Mutating a minibinder against a D-alanyl-D-alanine dipeptidase

The target is D-alanyl-D-alanine dipeptidase from Chloroflexota.

Target sequence: MVTVEKVTYPKIPLDAGQVQGWKDIPISFEPLVPLGPLSREAGFLMTSSIYFGEHSNSPYAHDTNKLEGSLLTLFARRSVARRLLVAEQLLPACHHLLIFDAYRPYQVQESLHDFYKQKLREKYPAMDNETLECETQKYVSLPSKDPARPSPHTTGGSVDLAIVKLDRTHEEELLQIRSRLTDVTLTIARRVGLEMRLSAIMRSHARMLDFGTAFDHGGEKSALAYYELKIAAGEVLTDADRLACNNRRLLFGIMTQAGFQPYFAEWWHFNAPESQMGAATAGLGYATLGSVGLDESNIAHENTRLKIRQEARRLQREGGQAVVRTALQYEILSALRETGDPGLVEGWPAEIIAPPEE

Starting binder: MFEEMLFKVLEAILDDDTEQALKDIIEMNKNAQGASPEDKKWVVEKGHALLYYLRGQSEDNEKWRRLHKEAYKLFKELM

All structures and binding outcomes here are computed, not measured.

Due to the mutation of binder Gly56 to Ala, the predicted interaction is severely undermined. This glycine in helix 3 grazes the target's Arg40 and Glu41. Alanine presses against Glu41, while binder Ile13 loses contact with target Arg82. Even a methyl group may be enough to shift the helix. The starting design remains the incumbent, the best so far.

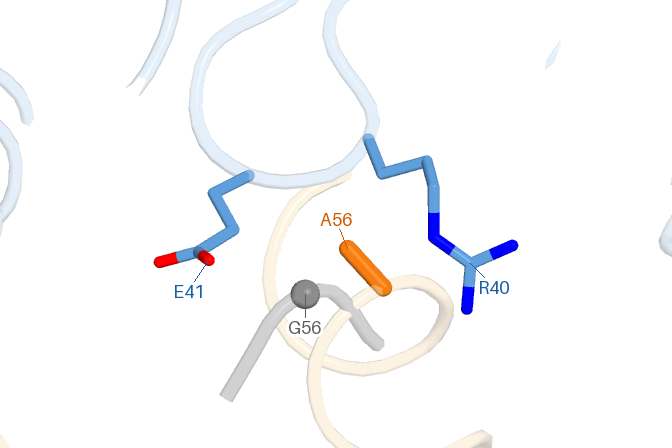
Gly56 to Ala beside target Arg40 and Glu41, with the old side chain gray, the new one orange and target residues blue. Dashes in these pictures mark polar contacts in a single prediction; only those that persist from model to model count as bonds in the text.

In this model, Ala49 to Tyr appears to leave the binder much worse at binding. Alanine lightly brushes target Phe44, Leu85 and Gln89. Tyrosine lies against Phe44, Glu88, Gln89 and Arg178 and hydrogen-bonds to His96. These additions do not explain the loss, though the ring may be too bulky for the helix to settle well.

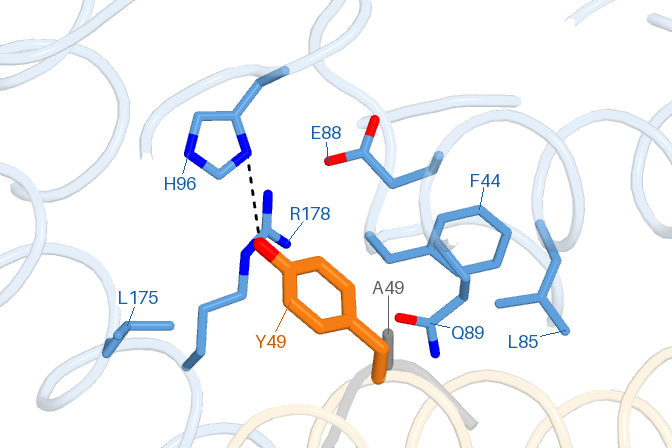
Ala49 to Tyr near target Phe44, Glu88, Gln89, His96 and Arg178.

Changing binder Lys46 to Gln seems to hurt predicted binding badly. Lysine rests against target Gln89 and hydrogen-bonds to its backbone. Glutamine bonds to the Gln89 side chain instead and loses the packing, while the bond from the binder's own backbone survives. Lysine's reach and charge probably suit the exposed carbonyl oxygens near the end of this target helix.

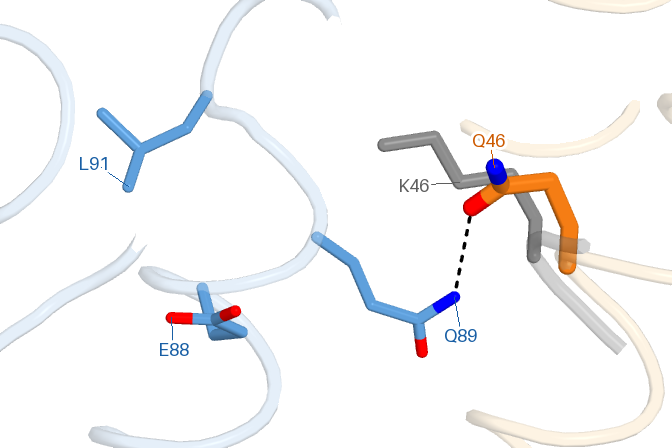
Lys46 to Gln near target Glu88, Gln89 and Leu91.

The predicted effect of binder His48 to Ala, judged against the incumbent, is a large reduction in binding. Histidine sits against target Ser179. The alanine mutant cannot be placed reliably, so its contacts are unknown, but a lone methyl may cover too little of this surface.

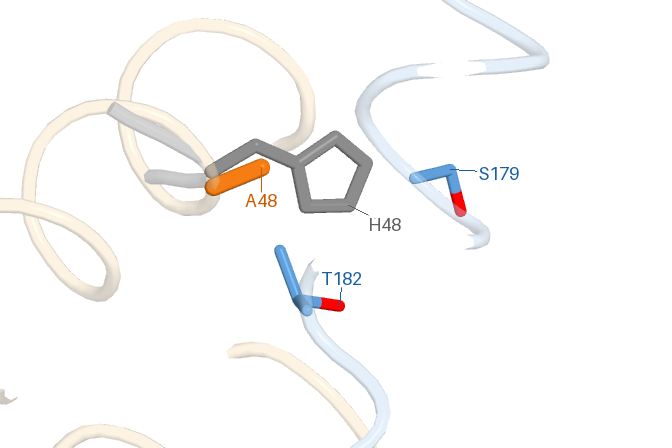
His48 to Ala, laid onto the earlier design's pose, near target Ser179 and Thr182.

The binder with Leu14 to Phe should bind far less avidly than the incumbent. From helix 1, leucine nestles among target Val2, Arg83 and Val86. The mutant has no dependable docked position; perhaps a rigid ring fits this hollow poorly, despite being hydrophobic.

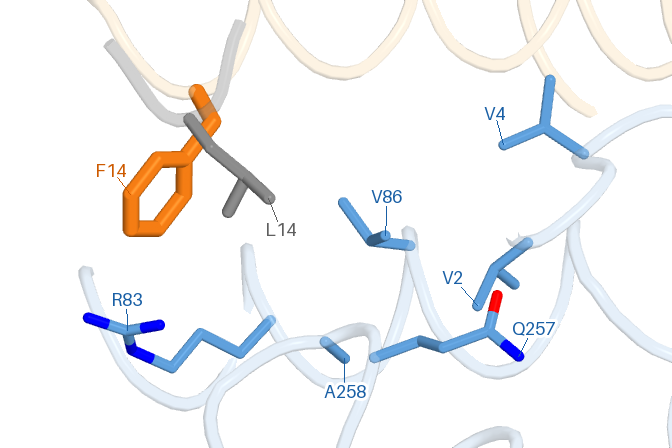
Leu14 to Phe among target Val2, Arg83 and Val86.

The binder's Leu14 to Arg mutant is dropped, with much weaker predicted binding. Arginine gives up leucine's contacts with target Val2, Arg83 and Val86 for a hydrogen bond to the backbone of Gln257. That polar link seems poor compensation for lost nonpolar packing, particularly with a positive charge brought near Arg83.

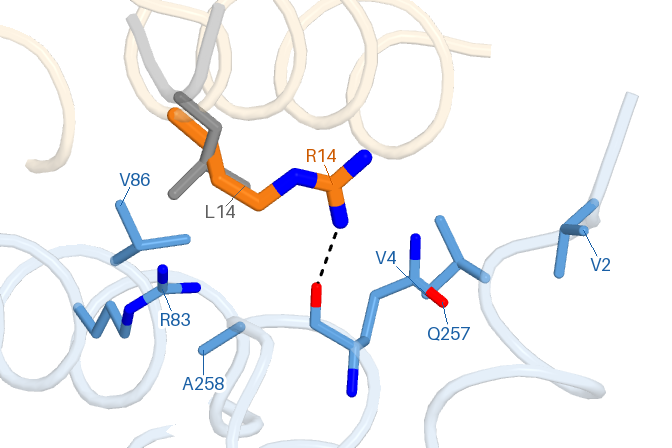
Leu14 to Arg near target Val2, Arg83, Val86 and Gln257.

With binder Leu6 changed to Ile, the modelled interaction is greatly weakened. Leucine only skims target Gln89, and the mutant's placement is uncertain, so contacts offer no explanation. Isoleucine branches closer to the backbone and might disturb the binder's own helix packing.

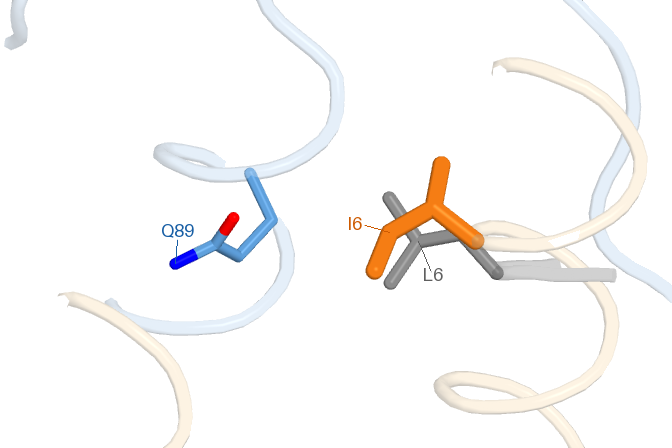
Leu6 to Ile beside target Gln89.

Glu11 to Trp appears, in the model, to make the binder much poorer at binding. Glutamate lies along target Thr3 and Val4 and hydrogen-bonds to the Val4 backbone. Tryptophan loses all this and merely brushes Gln257. Elsewhere, binder Ile13 leaves target Arg82, while binder Glu3 and Arg55 gain packing with target Lys6 and Thr182, respectively. The target's N-terminal stretch seems to need a hydrogen-bond acceptor here.

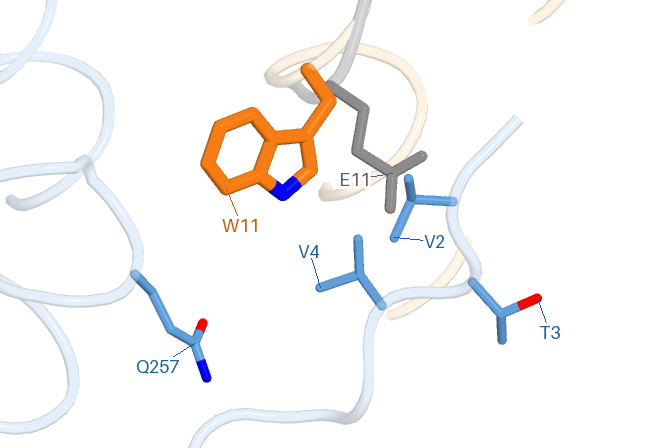
Glu11 to Trp near target Thr3, Val4 and Gln257.

Changing binder Tyr52 to Ile seems to help predicted binding greatly. Tyrosine, in helix 3, contacts target Gly43, Phe44 and Leu181; isoleucine keeps Gly43 and trades the others for Thr182. A compact hydrophobic side chain may let the helix seat more comfortably, although the contacts alone do not account for so large a gain. This mutant becomes the incumbent, and Ile52 is carried forward.

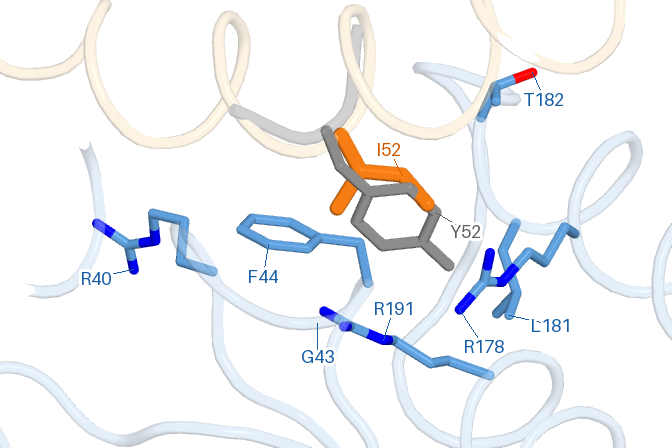
Tyr52 to Ile among target Gly43, Phe44, Leu181 and Thr182.

Judged against the new incumbent, the effect of binder Leu14 to His is a steep fall in predicted binding. Leucine still touches target Val2, Arg83 and Val86, whereas the mutant finds no trustworthy arrangement. Histidine is both flat and polar, and presumably suits this hollow in neither shape nor chemistry.

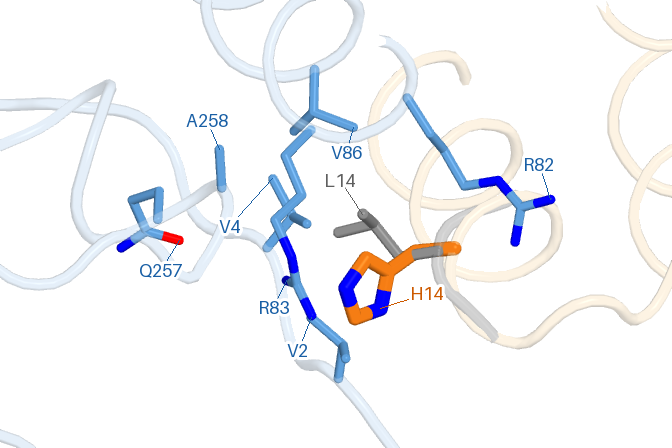
Leu14 to His, laid onto the earlier design's pose, near target Val2, Arg83 and Val86.

The binder carrying Gln57 to Lys is expected to bind much less avidly than the incumbent. Glutamine hydrogen-bonds to target Glu41. Lysine could in principle form a salt bridge there, but the mutant does not dock convincingly. Repulsion from the target's nearby Arg78 and Arg82 is one possible cause.

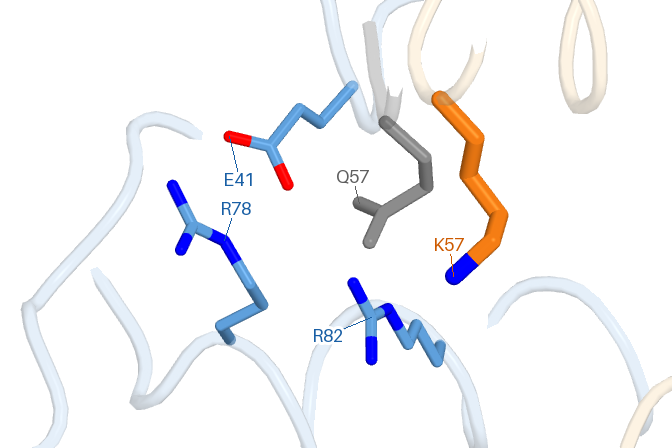
Gln57 to Lys near target Glu41, Arg78 and Arg82.

The binder's Leu10 to Lys mutant is set aside, as it is predicted to bind far worse. Leucine fits against target Val4, Val86 and Gln89. No reliable complex emerges with lysine, plausibly because burying a charge in this largely nonpolar patch is costly.

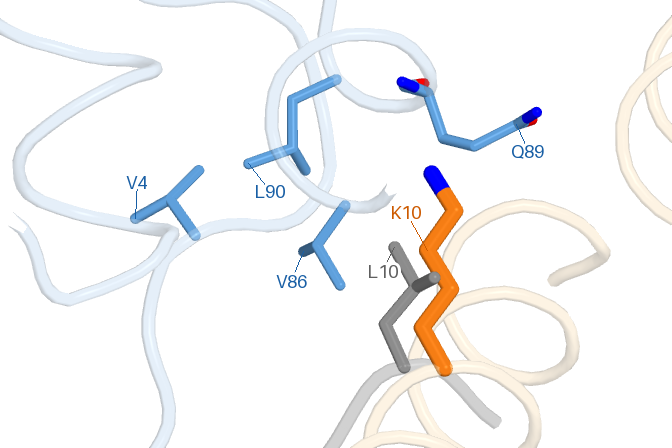
Leu10 to Lys among target Val4, Val86, Gln89 and Leu90.

Due to the mutation of binder His48 to Pro, the predicted interaction is reinforced. In the incumbent, histidine contacts target Arg178, Ser179 and Thr182; proline keeps the first two and exchanges Thr182 for Leu175. Binder Glu45 leaves the like-charged target Glu172 and forms a salt bridge with Arg168, while binder Leu10 and Ile52 pick up target Leu90 and Leu181, respectively. Proline often bends a helix, and here it may adjust helix 3 favorably while supplying a nonpolar ring that alanine lacks. Pro48 joins Ile52 in the incumbent.

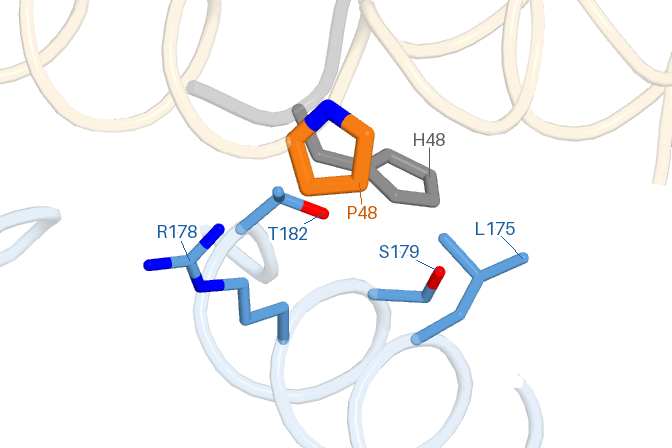
His48 to Pro near target Leu175, Arg178, Ser179 and Thr182.

In this model, Leu10 to Thr appears to leave the binder worse at binding. Of leucine's target partners, Val4, Val86, Gln89 and Leu90, threonine retains only Val86. Binder Phe7 also loses target Val4 and Glu5, and binder Lys41 its salt bridge to target Glu172, despite new packing by binder Leu14 and Ile52. Together with the lysine result, this suggests that the patch needs a sizeable hydrophobic side chain.

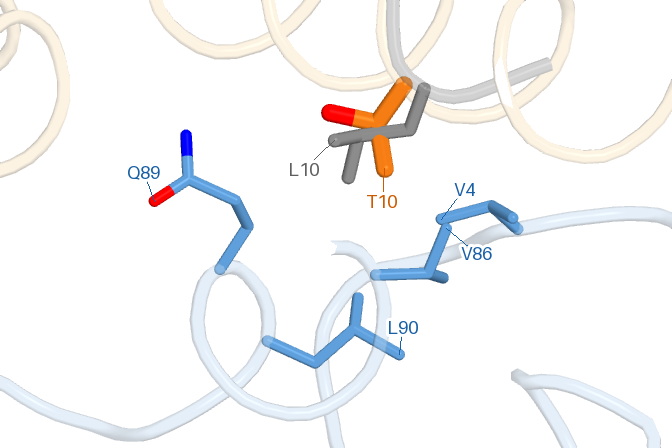
Leu10 to Thr among target Val4, Val86, Gln89 and Leu90.

Changing binder Leu14 to Ala seems to hurt predicted binding. Alanine keeps target Val2 but cannot reach Arg83 or Val86. Binder Asp15 gains a hydrogen bond to the Val2 backbone, but binder Leu10, Lys41 and Leu50 each lose a contact. Alanine probably underfills the hollow that the larger replacements fit poorly.

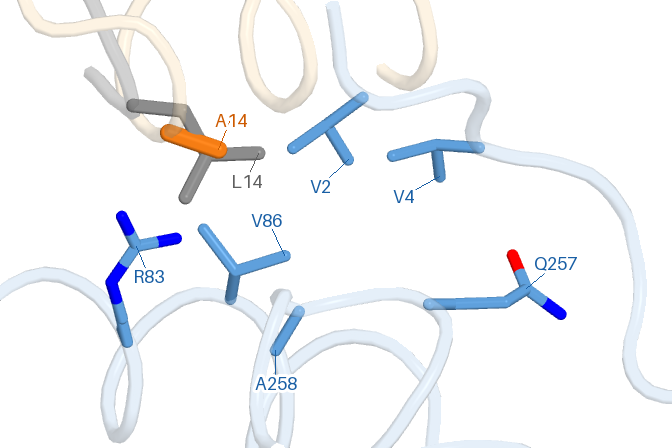
Leu14 to Ala near target Val2, Arg83 and Val86.

The best design overall carries Tyr52 to Ile and His48 to Pro. It is predicted to bind far better than the starting binder, through a confidently modelled interface.

Final binder: MFEEMLFKVLEAILDDDTEQALKDIIEMNKNAQGASPEDKKWVVEKGPALLIYLRGQSEDNEKWRRLHKEAYKLFKELM

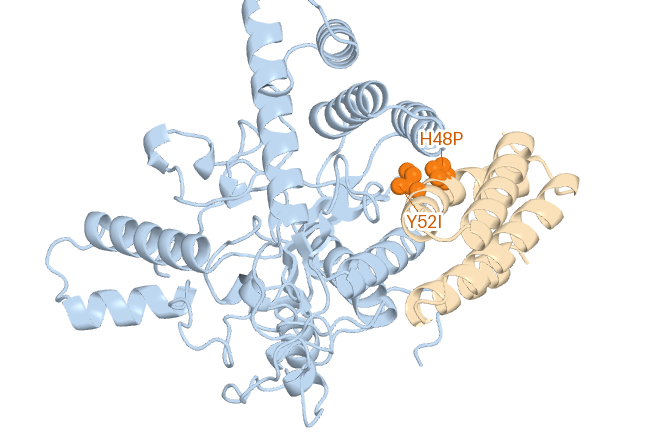
The final complex, with the target pale blue, the binder pale orange and the Pro48 and Ile52 side chains as orange spheres.

The predictions favor a binder that holds this target with two helices. On helix 1, they favor leucine at positions 10 and 14, covering the patch around target Val2, Val4, Val86 and Leu90, and Glu11 bonding to the target's Val4 backbone. Phe7 adjoins them, though it was never varied.

On helix 3, they favor compact nonpolar residues, Pro48 and Ile52, against the target surface from Leu175 to Thr182, and little bulk at binder positions 49 and 56. Binder Lys46 supplies hydrogen bonds to the backbone of target Gln89 and Leu91, and binder Gln57 a neutral partner for target Glu41. They disfavor charged, polar or undersized replacements for Leu10 and Leu14, aromatic rings at binder positions 11, 14, 49 and 52, alanine at 48 and isoleucine at 6.